The target is 2-aminomuconate deaminase from a Euryarchaeota archaeon. The site spans one of its β-strands, an adjacent helix and nearby loops, and the binder is a 73-residue minibinder. All structures and binding effects here are inferred by computation, not observed in experiments.

Target sequence: MKTDAAPQPVGAYVHCRREGDMLFLSGVGSRLPDGSGIAGGATEDADGNPQEYDVVAQTEQVIANVRAILEAAGSSLDRVVDVTVFLTNMRRDFPDFNATWARHFEDLGVARTTVEVGALPTPIAVEFKVVARA

Starting binder: GLVRVEVQLLKLDGIPYIVVIPVYADGYEDIYVYPTPIDVLDPANRDEVLAKVRELLRQVGLDPDDYELRYRH

This is the structural model for those sequences.
Amino acid sequence: MKTDAAPQPVGAYVHCRREGDMLFLSGVGSRLPDGSGIAGGATEDADGNPQEYDVVAQTEQVIANVRAILEAAGSSLDRVVDVTVFLTNMRRDFPDFNATWARHFEDLGVARTTVEVGALPTPIAVEFKVVARA
Amino acid sequence: GLVRVEVQLLKLDGIPYIVVIPVYADGYEDIYVYPTPIDVLDPANRDEVLAKVRELLRQVGLDPDDYELRYRH
Repeated sequence: MKTDAAPQPVGAYVHCRREGDMLFLSGVGSRLPDGSGIAGGATEDADGNPQEYDVVAQTEQVIANVRAILEAAGSSLDRVVDVTVFLTNMRRDFPDFNATWARHFEDLGVARTTVEVGALPTPIAVEFKVVARA
Repeated sequence: GLVRVEVQLLKLDGIPYIVVIPVYADGYEDIYVYPTPIDVLDPANRDEVLAKVRELLRQVGLDPDDYELRYRH
């Protein structure tokens, strides 16, 4: 075990902006809270080459990260209003993403838009942009 | 303009968090949620938590000596 006198990672934060009764989250990806990596594996290796990844694991972590910031802000997942979902590979990943989404959100009445994007700033397969009630 | 900075300390699913909340005129806020290995709810760690809060304020461009820190629940 390494000796570490300093607190663990400060730069792996999530951010939202509260405006009145609404919370606007910055884009939330699938990074693990401890900074150790991307849940389910990155979509690219260190050289930028595609590699295998698990979009279900990524989606679960995105949802967990959204839950964490909402609860820290005094809200909860059942107060989410609108989500834009960004996928980097719609045809490959939409069925598994959508089944995972349904397990968490199908009874909550969330307005959802899902789009494919050419890239995200980190090598992830899925990212959410979330608006919630505070 | 920035009116005050609030701080919230909590654990979610066993993970401690420091939450730094600049509060602006008209009541809108930025909320920065930082996971940490420091057990923020243990009173024995109060000085270490305060030092970390001050570090986090500097990381978001705020001078910790310019603001009265108020703890939220």

In the starting model, the binder's third strand pairs with the target strand running from Val14 to Glu19. The binder's first two strands and the loop between them meet the target helix from Arg67 to Ala73. This design is the current lead until a variant outperforms it.

Step 1. After Val49→Thr, the binder is predicted to bind more tightly. Neither side chain at this position in the binder's helix holds a steady target contact. Elsewhere, binder Arg72 gains hydrogen bonds to the backbone of target Glu71 and Ala72, so the benefit may be indirect. Thr49 is carried forward.

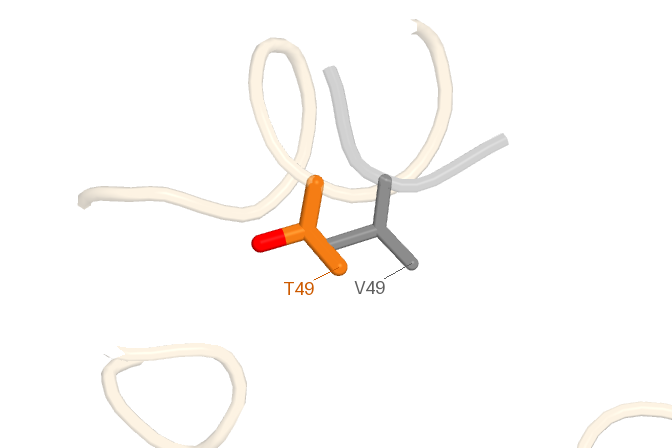
Val49→Thr, with the old side chain in gray and the new in orange; target residues, blue in the close-ups, are too distant to appear here. In every panel, a dashed line is a polar contact in that particular model; the text follows the consensus of the predictions, so the two can differ.

Step 2. In terms of predicted binding, Leu12→His + Tyr32→Phe makes the binder inferior to the current lead. On the first strand, His12 keeps leucine's contacts with target Ala68 and Glu71 and hydrogen-bonds to the latter, but gives up Ala72, which binder Leu10 now touches. On the third strand, Phe32 rests against target Tyr13 and His15 as tyrosine does. Binder Asp13 loses its salt bridge to target Arg67. Neither substitution can be blamed alone, and both are dropped.

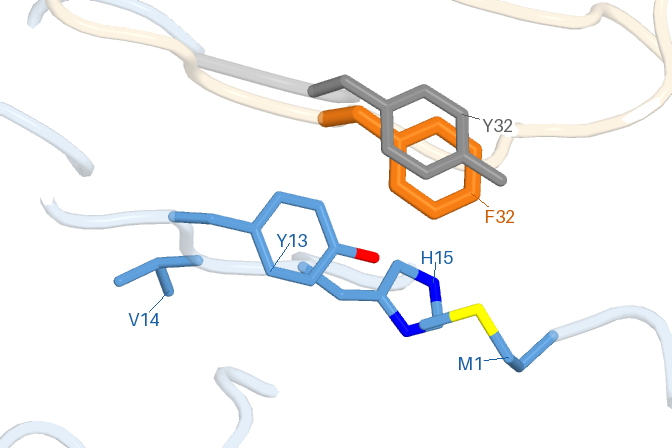
Tyr32→Phe with target Tyr13, Val14 and His15.

Step 3. The modeled complex suggests that Val19→Trp greatly loosens binding compared with the current lead. Valine, on the second strand, only grazes target Ala72. Tryptophan presses against it, but the binder shifts, separating its Leu12 from target Ala68 and its Ile31 from target Cys16. The indole ring is probably too bulky here, and Val19 stays.

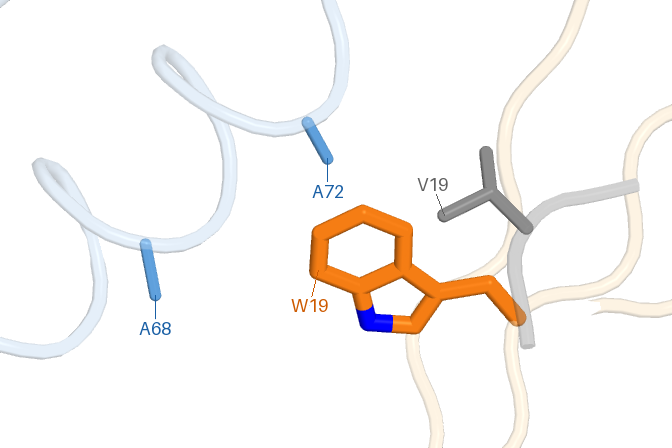
Val19→Trp with target Ala68 and Ala72.

Step 4. Entry note: the Asp13→Arg variant is computed to bind more tightly than the current lead. In this binder loop, aspartate forms a salt bridge with target Arg67. Arginine instead lies along Arg67 and bridges to target Glu71. The new charge pair and the packing of the longer side chain seem to outweigh having two positive charges close together. Arg13 is kept.

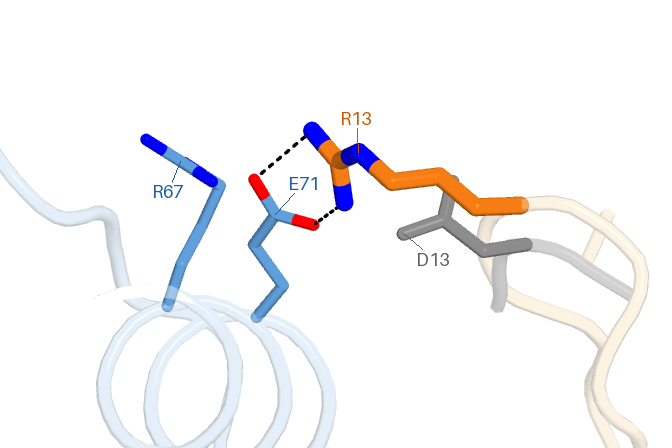
Asp13→Arg with target Arg67 and Glu71.

Step 5. Relative to the current lead, Tyr28→Arg + Ile31→Phe makes the predicted interaction stronger. Both sit on the pairing strand. Arg28 keeps tyrosine's contact with target Arg17, despite their like charges, and leaves Glu19. Phe31 retains isoleucine's packing against target Cys16 and Ala73 and its backbone bond to Cys16, adding another to His15. The binder repositions: its Gly27 hydrogen-bonds to target Arg18, and the side chains of its Asp30 and Tyr32 move from target His15 to Val14. The ring may fill the space between target strand and helix better, but the credit belongs to the pair, and both are adopted.

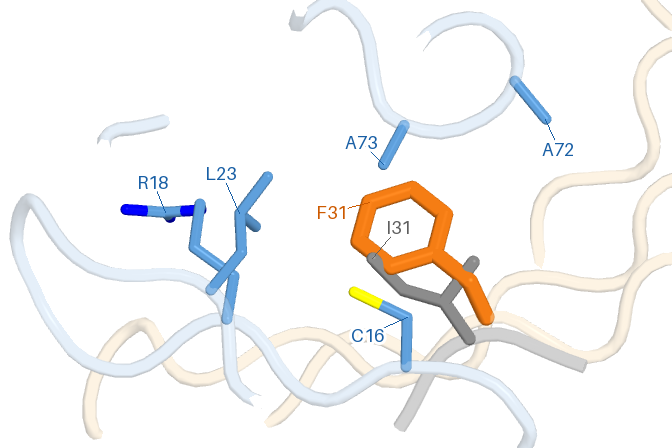
Ile31→Phe with target Cys16, Arg18, Leu23, Ala72 and Ala73.

Step 6. After Pro35→Ala + Arg72→Lys, the binder is expected to bind far more loosely. Pro35, on the third strand, sits against target Pro33, which alanine merely brushes. On the fourth strand, lysine keeps the positive charge but lacks arginine's forked hydrogen-bonding group, and the bonds to the backbone of target Glu71 and Ala72 disappear. The binder also shifts. Either loss could matter, and the pair is discarded.

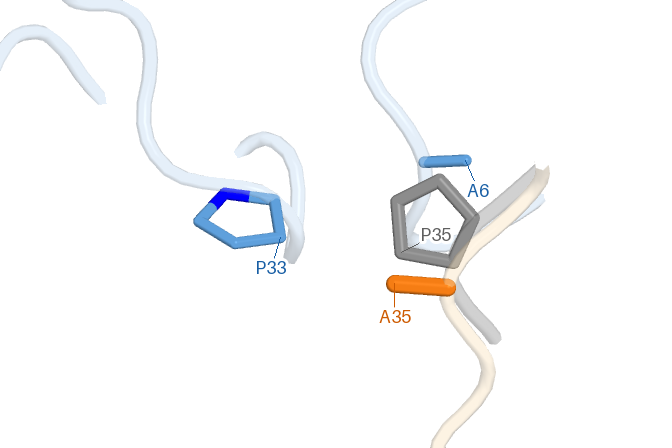
Pro35→Ala with target Ala6 and Pro33.

Step 7. For predicted binding, Arg28→Asn + Phe31→Tyr leaves the binder on par with the current lead. Asn28 trades target Arg17 for contact with Arg18 and hydrogen bonds to Glu19 and the Gly20 backbone. Tyr31 reproduces phenylalanine's contacts, while binder Gly27 loses its bond to target Arg18. Gains and losses may cancel, and the lead is unchanged.

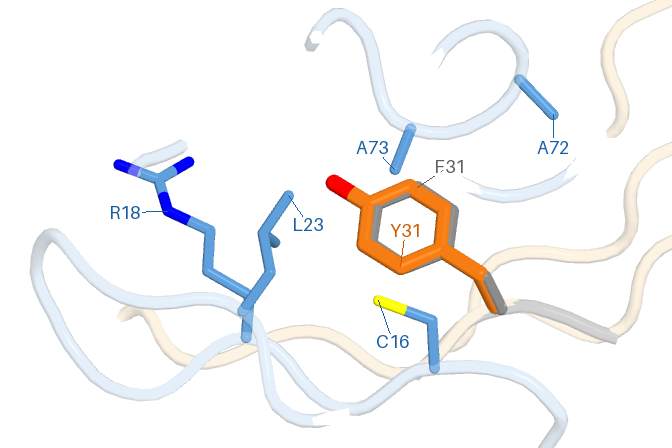
Phe31→Tyr with target Cys16, Arg18, Leu23, Ala72 and Ala73.

Step 8. The model suggests that Leu56→Asn loosens binding versus the current lead. Neither residue steadily touches the target from this helix position, yet binder Arg72 loses its hydrogen bonds to the target backbone. Replacing a hydrophobic side chain with a polar one may unsettle the binder's own packing. Leu56 remains.

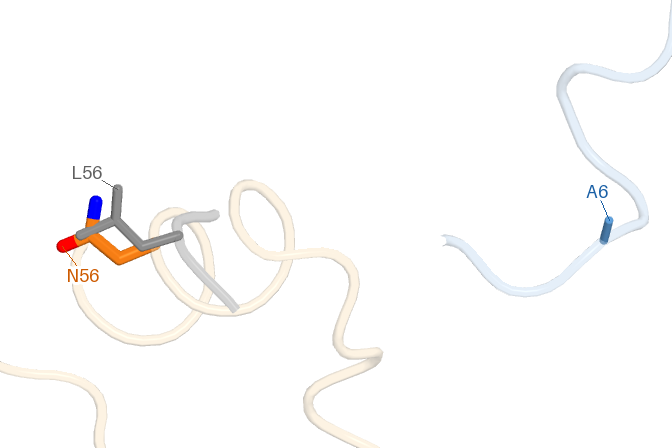
Leu56→Asn with target Ala6.

Step 9. Entry note: the Tyr34→His + Glu55→Arg variant is predicted to bind less tightly than the current lead. Position 34, on the third strand, only skims target His15 with either ring, and helix position 55 has no lasting contact with either charge. Binder Arg72 again lets go of the target backbone, but the substituted residues' own contacts do not explain the decline. Neither is kept.

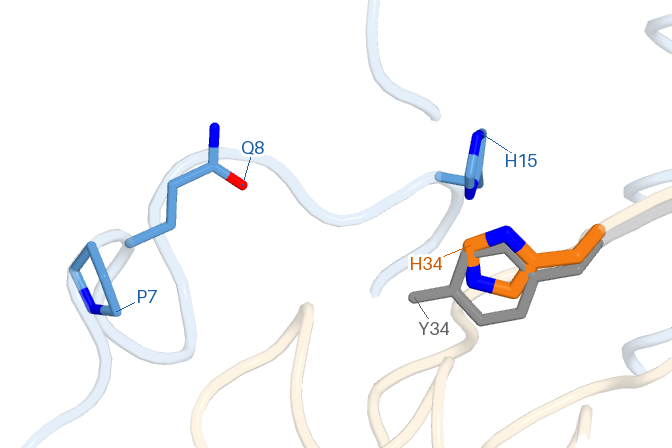
Tyr34→His with target Pro7, Gln8 and His15.

Step 10. Relative to the current lead, Lys52→Tyr makes the computed interaction much weaker. This helix position has no steady target contact before or after. However, binder Glu29 stops packing against target Arg18, binder Val33 leaves target His15, and binder Arg72 loses its bond to target Glu71. The effect appears indirect, and Lys52 stays.

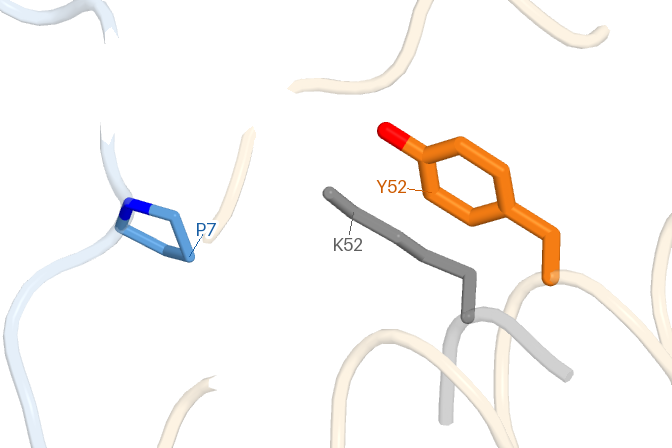
Lys52→Tyr with target Pro7.

Step 11. After Arg28→Glu + Val60→Ile, the model has the binder holding on more loosely. Glu28 moves from target Arg17 to Glu19, exchanging one like-charged neighbor for another. In the helix, Ile60 loses valine's faint contact with target Gln8. Binder Tyr34 settles against target His15, but binder Arg72's hydrogen bonds vanish. Repulsion from Glu19 may contribute, though it is not tested alone. Both substitutions are dropped.

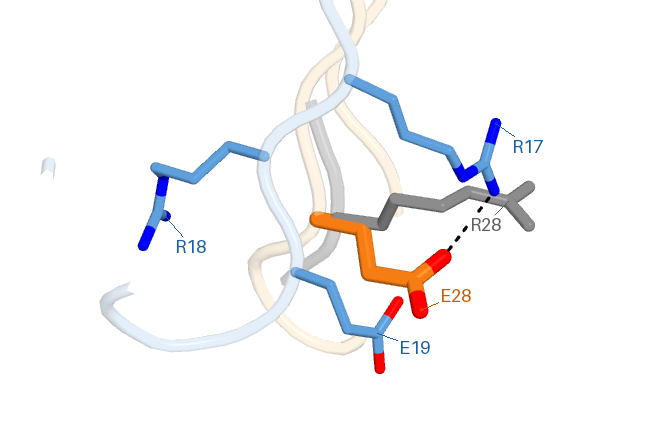
Arg28→Glu with target Arg17, Arg18 and Glu19.

Step 12. In terms of expected binding, Arg13→Asp + Asp30→Leu makes the binder inferior to the current lead. The restored Asp13 finds no steady partner, forfeiting arginine's contacts with target Arg67 and Glu71. On the pairing strand, Leu30 touches target Val14 and Arg17 but cannot replace aspartate's salt bridge to Arg17. Binder Gly27 also loses its bond to target Arg18. Step 4 suggests that the reversion is at least partly responsible. The lead stands.

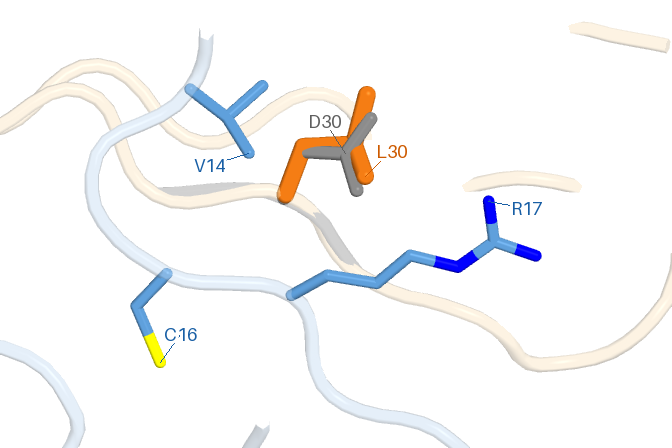
Asp30→Leu with target Val14, Cys16 and Arg17.

Step 13. The modeled complex indicates that Leu12→Thr loosens binding compared with the current lead. Threonine hydrogen-bonds to target Glu71 but surrenders leucine's packing against Ala68 and Glu71. As with histidine in step 2, a polar bond seems a poor exchange for nonpolar coverage of this helix. Leu12 is retained.

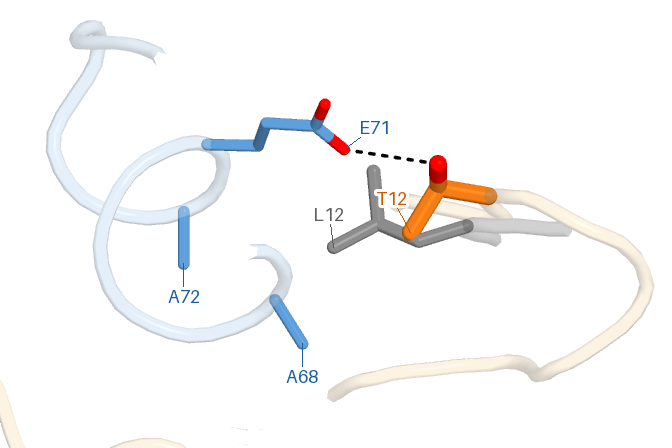
Leu12→Thr with target Ala68, Glu71 and Ala72.

Step 14. Entry note: the Tyr34→Gln variant is expected to bind less tightly than the current lead. Glutamine loses tyrosine's light touch on target His15, and binder Arg72 releases the target backbone. Taken with step 9, this hints that tyrosine supports the binder's shape more than its sparse contacts suggest. Tyr34 stays.

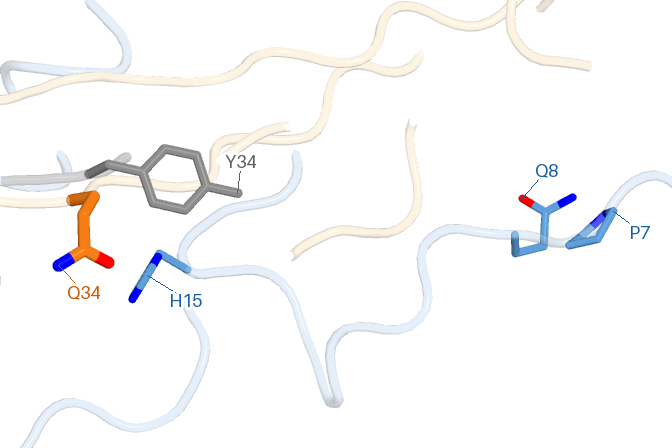
Tyr34→Gln with target Pro7, Gln8 and His15.

Step 15. Relative to the current lead, Tyr32→Ser + Gln59→Glu makes the modeled interaction far weaker. Serine only grazes target Ala12 and Val14, whereas tyrosine lies against Val14. In the helix, Glu59 meets target Val10 in place of glutamine's slight contact with Gln8. The binder shifts and its strand pairing rearranges: Val33 gains a backbone bond to target Val14, while Phe31 loses its bond to target His15 and Gly27 its bond to target Arg18. Removing the ring is a plausible cause, though not an isolated one. Neither substitution is kept.

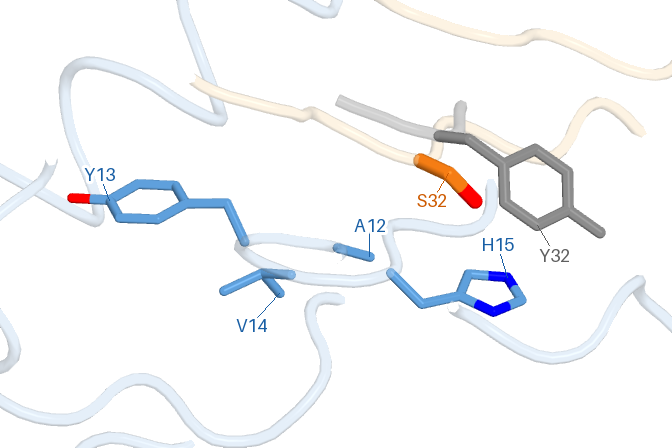
Tyr32→Ser with target Ala12, Tyr13, Val14 and His15.

Step 16. After Val19→Trp, now made in the updated lead, the binder is predicted to bind much more loosely. Valine here already sits against target Ala72. Tryptophan touches Glu71 as well, but displaces the binder, whose Leu12, Arg13 and Gly27 lose contacts with target Ala68, Arg67 and Arg18, respectively. As in step 3, crowding is the likely reason, and valine remains.

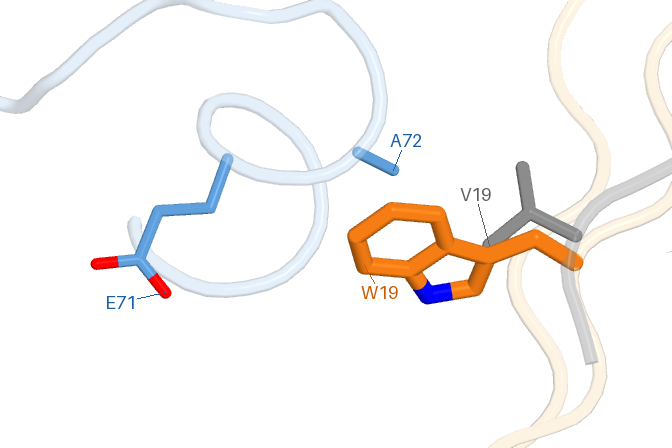
Val19→Trp with target Glu71 and Ala72.

The best design is the lead from step 5, carrying Val49→Thr + Asp13→Arg + Tyr28→Arg + Ile31→Phe. It is predicted to bind far better than the starting binder, with a confidently modeled interface.

Final binder: GLVRVEVQLLKLRGIPYIVVIPVYADGREDFYVYPTPIDVLDPANRDETLAKVRELLRQVGLDPDDYELRYRH

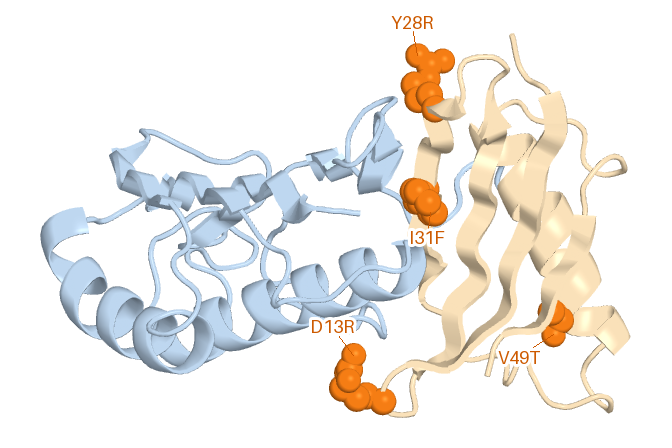
The final complex, with the target in pale blue, the binder in pale orange and side chains that differ from the start as orange spheres.

For this target, the predictions favor a binder strand paired with target His15 to Arg18. Along it, acidic Glu29 and Asp30 meet target Arg18 and Arg17, an aromatic ring at position 31 covers target Cys16 and Ala73, and Tyr32 lies against target Val14. Binder Pro35 and Ile15 give nonpolar cover to target Pro33. Position 28 appears flexible, accepting arginine or asparagine in the combinations tried.

Against the target helix, the models prefer hydrophobic Leu12 and Tyr17 over Ala68, compact Val19 beside Ala72, and Arg13 reaching Glu71. Binder Arg72 hydrogen-bonds to the backbone at the helix's end, and its bonds are lost in many variants predicted to be weaker.

The predictions argue against tryptophan at binder position 19, polar replacements for Leu12 and, less certainly, an acid at 28 or a small residue at 32. They also favor keeping the binder's Tyr34, Lys52, Leu56 and newly acquired Thr49, which seem to matter despite little or no target contact.